A tyrosine on a helix near the C-terminus, with an arginine one turn away, marks the site considered here on 3-deoxy-manno-octulosonate cytidylyltransferase from Pseudomonadota. The binder is a nanobody, numbered sequentially along its chain. All structures and changes in binding are computational predictions rather than observations.

Target: MSFSYHIVIPARFDSQRLPGKPLLDIAGKPLIQRVYECAQQSDADSITVATDNQEIFDRVEAFRGVVYMTRKDHLSGTDRVAEATQLLGLAEDALVLNLQGDEPLISPVLINQVAQALVNAPDVMISSACCPIESLAEYQDPNVVKVVRNQRRLAAYFSRAPIPWIRDEGSSDRSGMRWSDAYRHLGIYAYRVGYLTRFCELPPAPTELTEKLEQLRALWYGDAIMVCDAKEIPGPGVDTAQDLRRVVEYFESLPAQIDKND

Starting nanobody: EVQLQESGGGLVQAGGSLRLSCAASGRTLSIFLMGWFRQAPGKEREFVAEILVRLGGTYYADSVKGRFTISRDNAKNTVYLQMNSLKPEDTAVYYCAAARASSWEYAYWGQGTQVTVSS

Backbone model:
């Protein structure tokens, strides 16, 4: 809590499954506002939306959020965050957390934790988080990213494959199964600003392209990623119309609250 | 691993009521969504009701709105389906389901409990 970090929320208009996703209504507020207000519950020194779209820009200004226009031709949200750090004039040794614009149920505790993990590891350029794998099905699911870490909790590898491989299986469904030593990666990252700029200039790595996992670029070039054990597991993100309905129900079920003017 | 066990099914006359229970065990702390589905003979499994755990937000299929109520007892890690004004069309095997941690995807399923509504 005695350290400084900055949140950047990349938000672009185009989404194949939910057109205009950042602007979709969630119980009276747009999705991007829900994410922004969740970030406001963290200990971050600043929160900034980075977007390529004027309508998103205007909506963030309307709820008094901080927003910057960024280039339309970015290939990733990470590139957009890197541009935003330059527009904000952040020093190379400043810490930035990339908060996805479609995660209105992210944990402010987890946000602070990921930032703290980077502060506590001065030789590390990226931090992230993981949680235990809960089932054999999860361990085997290629849409679930697994991470193996060394004793310092630095990532050894991330993969869609089931890692670490369980050699001594009897029944993988029994209590104490070795898949329970596997960890699910949570896609939240903090960076040192100077490193993030260099990261975005590095060519994509072969393993990154094969796995479709951007963080493997760092490992390919010999850079360390700290992966902490999440203290709070985030709620799910919004990717489909059904996800949106469920998130709307979540916010509609909260106790009535009065928004303050500021 | 999350394990789900349904109970409370049985035979009831049309207009009657039943209460189904689903006890969850295992690693349940990260589950945001639980629900009930049903499958009549020769038909596909269909959604009945779901509850956002911890906050109690609920959602129902149109065919059961106003007649069925889903609820949760957090102390017992149990989800209930109160079924009132039952119709013969409600006859099915009822399945409890839970979403994967940090996901909206239903990934854990109980073995099912039979509900039969006689006319």
């Amino acid at each position: 809590m005695s350290f400084s970090y900055h949140i950047v929320i990349p938000a672009r208009f185009d989404s194949q499954r939910l057109p205009g996703k950042p602007l979709l209504d969630i119980a009276g507020k747009p999705l991007i506002q829900r994410v922004y207000e969740c970030a406001q519950q963290s200990d971050a020194d600043s929160i900034t939306v980075a977007t390529d779209n004027q309508e998103i820009f205007d909506r963030v200004e309307a709820f008094r959020g901080v927003v910057y226009m960024t280039r339309k031709d970015h290939l990733s949200g990470t590139d957009r965050v890197a541009e935003a750090t330059q527009l904000l004039g952040l020093a190379e040794d400043a810490l930035v957390l990339n908060l996805q614009g479609d995660e209105p149920l992210i944990s402010p505790v987890l946000i602070n934790q990921v930032a703290q993990a980077l502060v506590n590891a001065p030789d590390v350029m990226i931090s992230s988080a993981c949680c235990p794998i809960e089932s054999l099905a999860e361990y085997q699911d290629p849409n679930v990213v697994k991470v193996v870490r060394n004793q310092r909790r630095l990532a050894a590898y991330f993969s869609r494959a089931p890692i670490p491989w369980i050699r001594d299986e009897g029944s993988s469904d029994r209590s104490g199964m070795r898949w329970s030593d596997a960890y699910r990666h949570l896609g939240i990252y903090a960076y040192r600003v100077g490193y993030l700029t260099r990261f975005c200039e590095l060519p994509p790595a072969p393993t990154e392209l094969t796995e479709k996992l951007e963080q493997l670029r760092a490992l390919w070039y010999g850079d360390a990623i700290m992966v902490c054990d999440a203290k709070e597991i985030p709620g799910p993100g919004v990717d489909t119309a059904q996800d949106l309905r469920r998130v709307v129900e979540y916010f509609e079920s909260l106790p009535a609250q009065i928004d303050k003017n500021d | 691993e999350v394990q789900l066990q349904e109970s409370g099914g049985g035979l009831v006359q049309a207009g009657g009521s039943l209460r189904l229970s689903c006890a969850a065990s295992g690693r349940t702390l990260s589950i945001f969504l639980m629900g009930w589905f049903r499958q009549a003979p020769g038909k596909e499994r269909e959604f009945v009701a779901e509850i956002l755990v911890r906050l109690g937000g609920t959602y129902y299929a149109d065919s059961v709105k106003g007649r069925f109520t889903i609820s949760r007892d957090n102390a017992k890690n149990t989800v209930y389906l109160q079924m009132n004004s039952l119709k013969p069309e409600d006859t099915a095997v009822y399945y409890c389901a839970a979403a994967r941690a940090s996901s909206w995807e239903y990934a854990y399923w109980g073995q099912g409990t039979q509900v039969t509504v006689s006319s």

The starting design is the first parent, and each variant is compared with the parent, the best design so far. Substitutions always refer to the binder.

Consider S30->T in CDR1 with A101->S in CDR3. Predicted affinity is lowered. In the parent, S30 rests against target I233 and the backbone of A101 hydrogen-bonds to target R184. The variant has no reliable pose, and the two small enlargements cannot be judged separately.

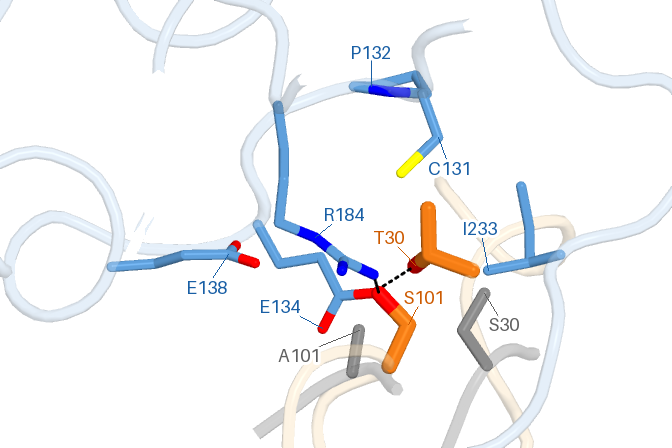
A101->S and S30->T near target E134, R184 and I233, with old side chains gray, new ones orange and target residues blue. Only one of the repeated predictions is pictured each time, with dashes for its possible hydrogen bonds; a bond that most other predictions lack is treated as absent in the text.

Relative to the parent, Y59->T in CDR2 weakens the predicted association. The tyrosine lies against target R245, and with threonine the binding mode becomes uncertain. The short, branched side chain probably cannot reach as far.

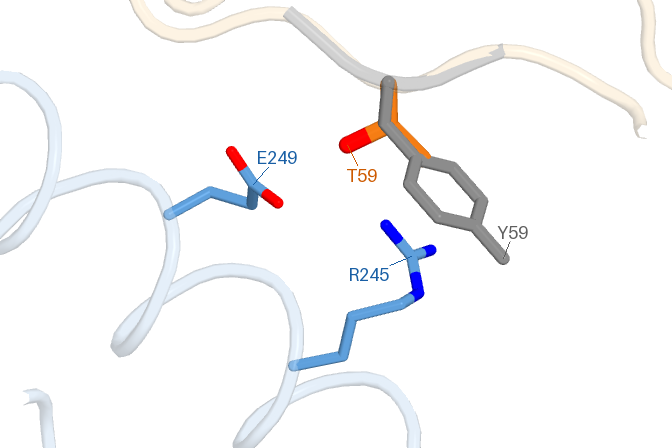
Y59->T laid onto the parent's pose, beside target R245 and E249.

Following R27->E in CDR1 and Y59->W, the modelled complex is less stable. R27 normally hydrogen-bonds to the backbone of target I133 and touches E134. Glutamate cannot donate that bond and may repel E134, but the larger ring at 59 could also be responsible, and no dependable pose settles the matter.

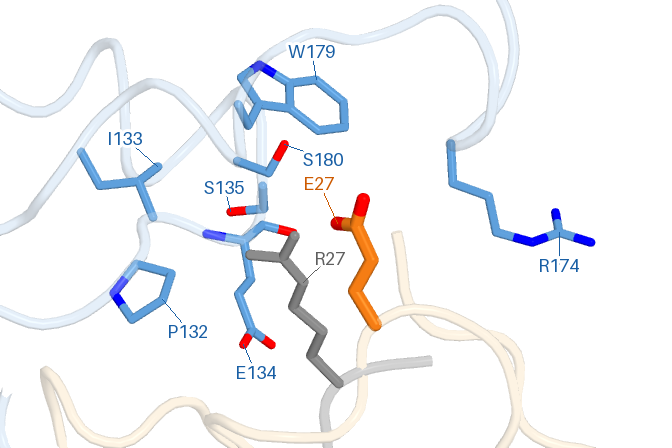
R27->E near target I133 and E134.

Combining L29->F in CDR1 with R100->G and S102->Y in CDR3 leaves the nanobody about as good a binder, by prediction. The pose shifts. F29 finds target C131, P132 and I233, while Y102 trades a hydrogen bond to the P234 backbone for packing against R184, L186 and P234. Glycine gives up the salt bridge from R100 to target D141. Gains and losses may cancel, and the parent is kept.

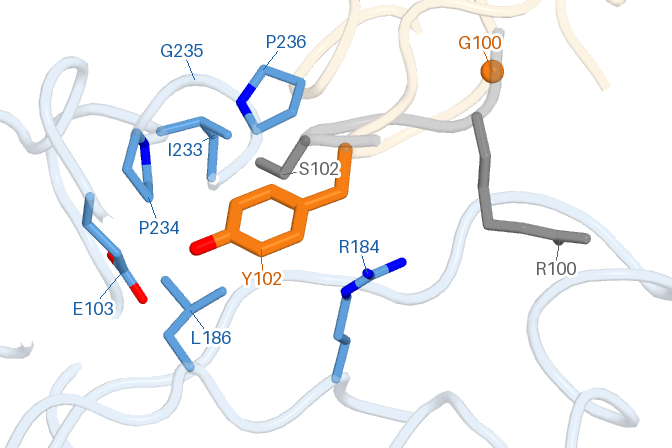
S102->Y and R100->G, with target R184, L186 and P234.

Consider A101->S with W104->Y in CDR3. Computed affinity is raised. Tryptophan contacts target L105, P236, D243, R246 and V247 and hydrogen-bonds to the G237 backbone. In a shifted pose, tyrosine retains P236, D243 and R246 and adds Y250, while S101 only grazes R184 and P236. Binder L33 and E50 also reach target Y250, the latter with a hydrogen bond. The smaller ring may let the nanobody settle around Y250, although neither substitution is tested alone. This variant becomes the parent.

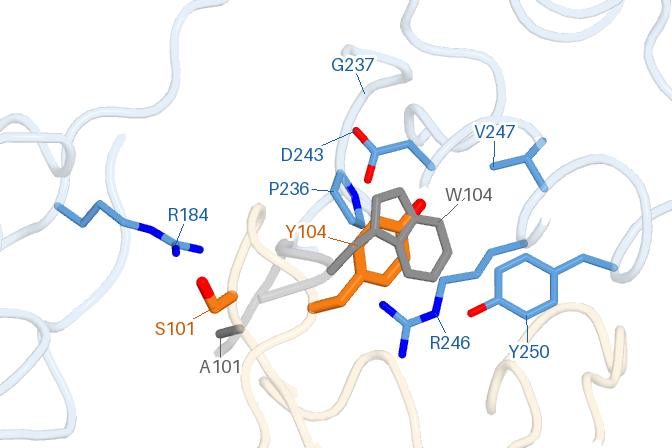
W104->Y and A101->S, with target R184, P236, R246 and Y250.

Relative to this parent, F32->M in CDR1 with L52->I and G57->M in CDR2 greatly weakens the predicted association. F32 covers target L105, G235 and P236, L52 meets Y250, and G57 skims Y250, S253 and L254. The variant cannot be placed with confidence. Loss of the flat ring, altered branching or crowding at the glycine could each contribute.

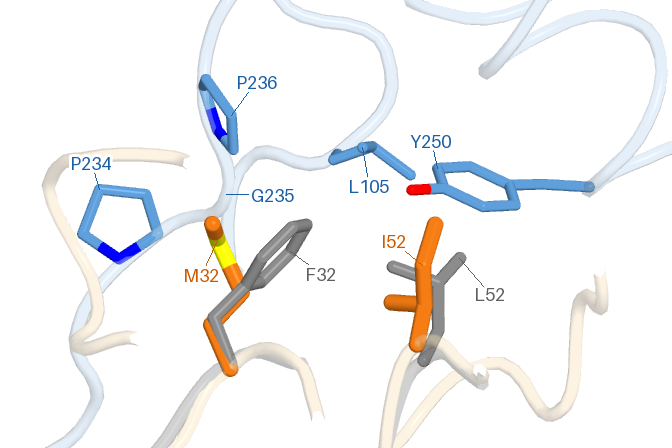
F32->M and L52->I laid onto the parent's pose, near target L105, P236 and Y250.

Following L29->F, together with R100->N and Y108->R in CDR3, the complex is predicted to be more stable. N100 loses the arginine's salt bridges to target E134 and E138 but hydrogen-bonds to E134. R108 forms a salt bridge with E134, which tyrosine only brushed, and F29 lightly touches target K231 and I233. Position 108 may be the better place for a positive charge facing this acidic patch, though the three changes share the credit. All are carried forward.

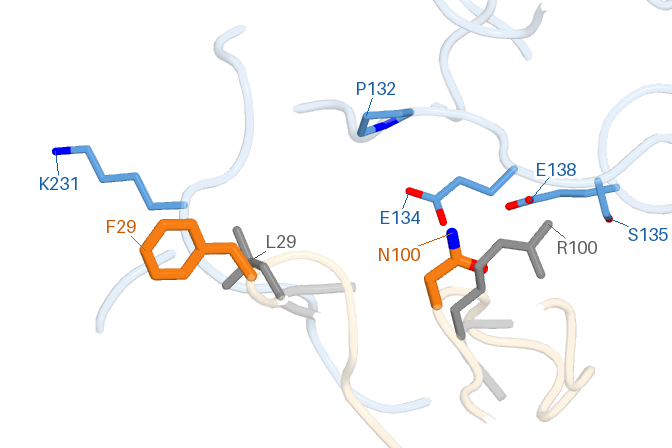
R100->N and L29->F, with target E134, E138 and K231.

The set L55->F and G57->P in CDR2 with A107->F in CDR3 leaves a much weaker predicted binder. The original residues make only glancing contacts: L55 with target L105 and L254, G57 with the helix around S253, and A107 with S135. No reliable pose emerges. Light contact need not mean room for a ring, and proline may also distort CDR2.

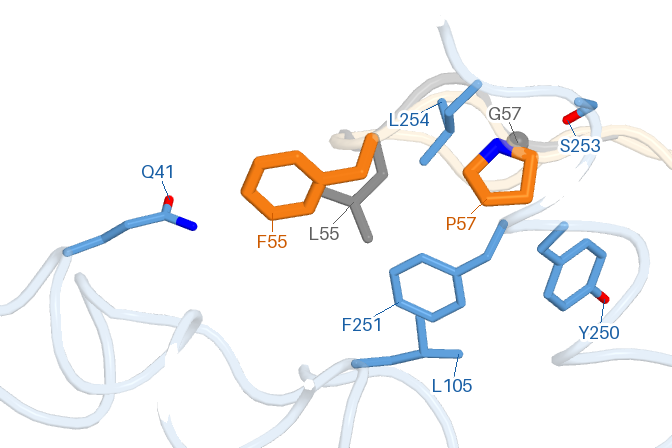
L55->F and G57->P laid onto the parent's pose, near target L105, S253 and L254.

Consider F32->L with E50->M in CDR2. Predicted affinity is sharply lowered. F32 lies over target G235 and P236, while E50 forms a salt bridge with R246 and a hydrogen bond with Y250. Methionine can replace neither polar interaction, and leucine lacks the aromatic face. Either loss might explain why the variant finds no settled position.

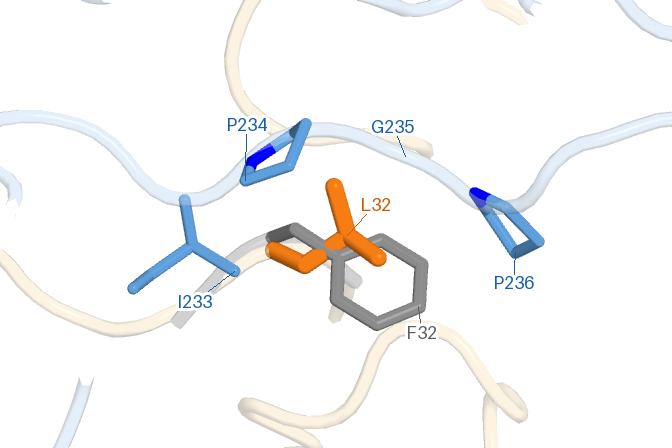
F32->L laid onto the parent's pose, beside target P234, G235 and P236.

Relative to the parent, R27->Y with Y59->P greatly weakens the computed association. R27 by now only brushes target P132, whereas Y59 spans R246, E249 and Y250. The new pose is uncertain, but proline would remove that broad contact and could disturb its own strand, making it the likelier cause.

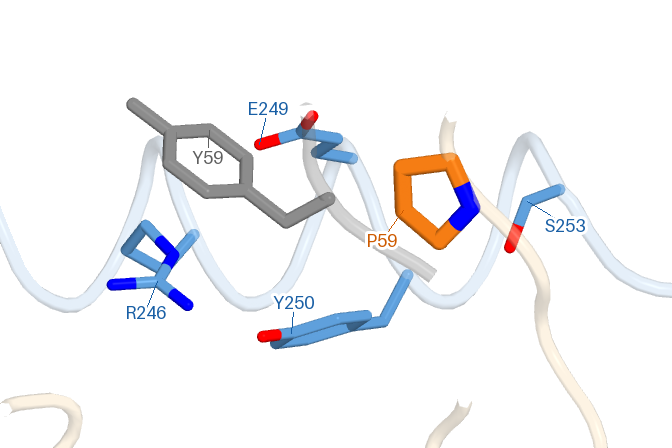
Y59->P near target R246, E249 and Y250.

Following Y59->R alone, the modelled complex is far less stable. The tyrosine ring against target R246, E249 and Y250 gives way to a flexible, charged side chain that could attract E249 but repel R246. Without a trustworthy pose, the cause remains open.

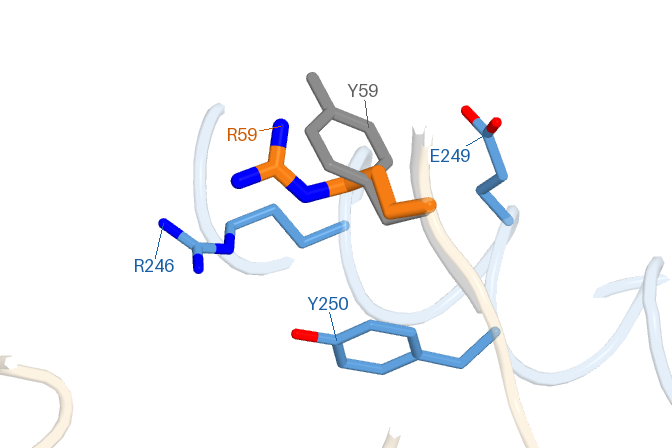
Y59->R laid onto the parent's pose, beside target R246, E249 and Y250.

L52->W leaves the nanobody a much weaker binder in the prediction. Tryptophan keeps the leucine's contacts with target L105 and Y250 and adds R246, but the pose moves. Binder E50 loses its hold on Y250, and binder T58 loses a hydrogen bond to S253. The bulky ring seems to gain contact at the expense of its neighbours' interactions.

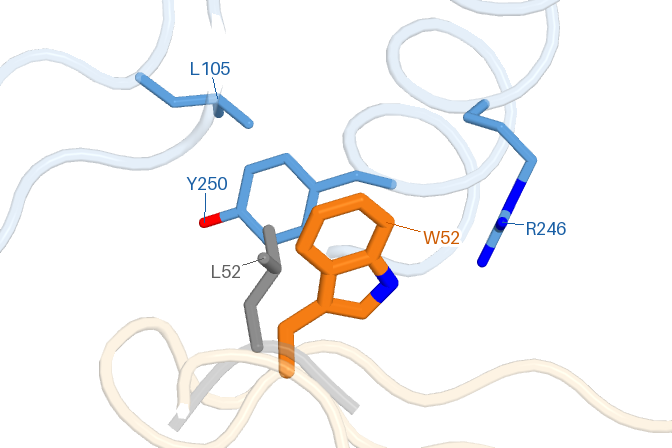
L52->W among target L105, R246 and Y250.

Consider Y59->R with A107->V. Predicted affinity is raised. R59 keeps the tyrosine's contacts with target R246, E249 and Y250 and forms a salt bridge with E249, despite the like charge of R246, while binder K65 loses its own bridge to E249. V107 sits against target S135, which alanine only grazed. Because Y59->R alone fares badly on the same parent, valine makes the difference, perhaps by steadying a pose that accommodates arginine. Valine is not tested by itself, and the pair is carried forward.

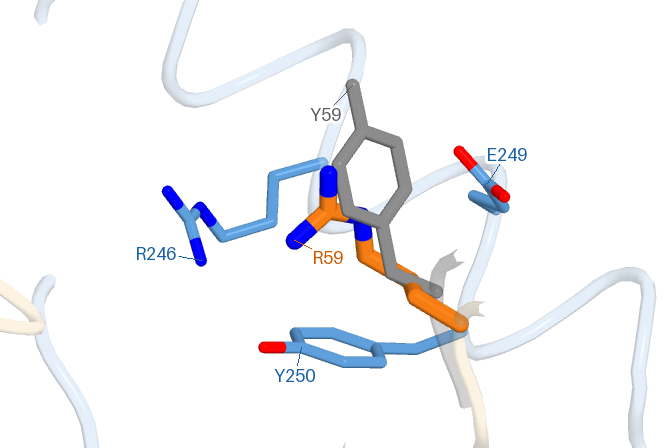
Y59->R with target R246, E249 and Y250.

Relative to the new parent, G57->S greatly weakens the predicted association. Glycine passes close to target Y250, S253 and L254, and with serine the nanobody has no well-defined placement. That so small an addition costs so much suggests either a lack of space or a backbone conformation that needs glycine.

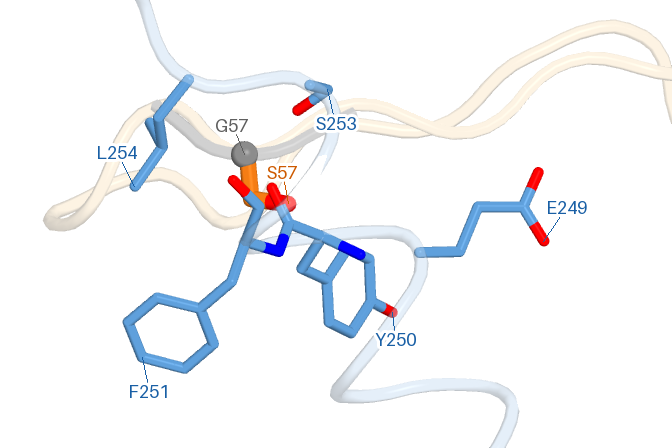
G57->S laid onto the parent's pose, near target Y250, S253 and L254.

Following N100->G, the computed complex is more stable. Asparagine leans on target E134, whereas glycine makes only slight contact with E134 and E138. Elsewhere, binder F32 gains target P234 and binder S101 loses a hydrogen bond to R184. These contacts do not clearly explain the gain, though glycine may let CDR3 relax. The substitution is kept.

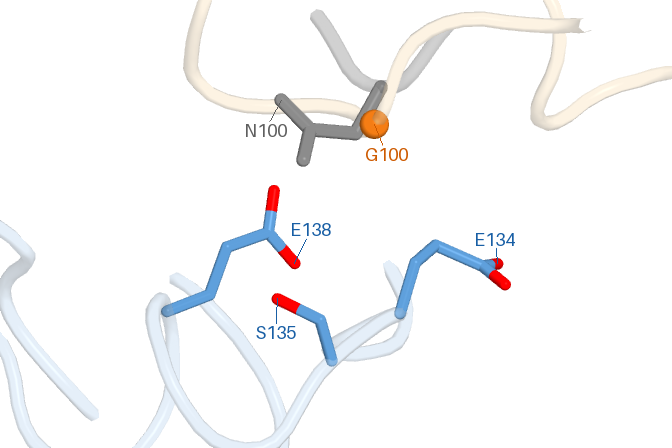
N100->G near target E134, S135 and E138.

This last variant is the best overall and is predicted, with a confidently modelled interface, to bind far better than the starting design. It carries L29->F, Y59->R, R100->G, A101->S, W104->Y, A107->V and Y108->R.

Final nanobody: EVQLQESGGGLVQAGGSLRLSCAASGRTFSIFLMGWFRQAPGKEREFVAEILVRLGGTRYADSVKGRFTISRDNAKNTVYLQMNSLKPEDTAVYYCAAAGSSSYEYVRWGQGTQVTVSS

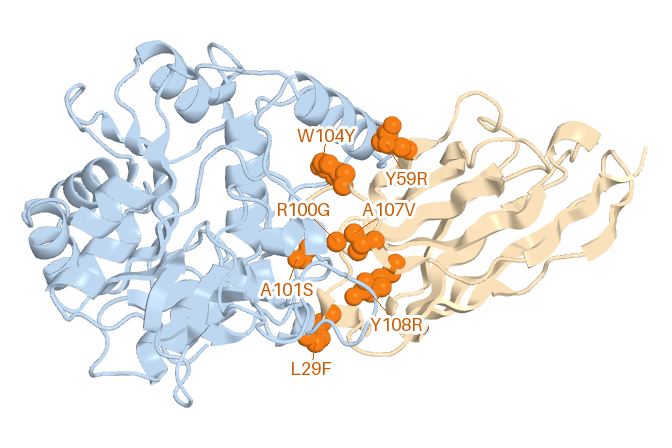
The final complex, with the target pale blue, the binder pale orange and side chains that differ from the start as orange spheres.

The predictions favor a binder that surrounds target Y250 with moderately sized side chains: leucines at 33 and 52, tyrosine at 104, and a glutamate at 50 that also pairs with target R246. Phenylalanine at 32 covers the target loop from I233 to P236. Binder T58 hydrogen-bonds to target S253, and binder R54, R59 and R108 meet target E232, E249 and E134, respectively. Arginine at 59 is favored only alongside valine at 107. Near target E134 and E138, the preferred CDR3 has glycine at 100 and a hydrogen-bonding serine at 101.

The clearest changes to avoid are a side chain at 57, tryptophan at 52 and threonine at 59. Replacing F32 or E50 also looks unfavorable, although that evidence comes only from combined substitutions.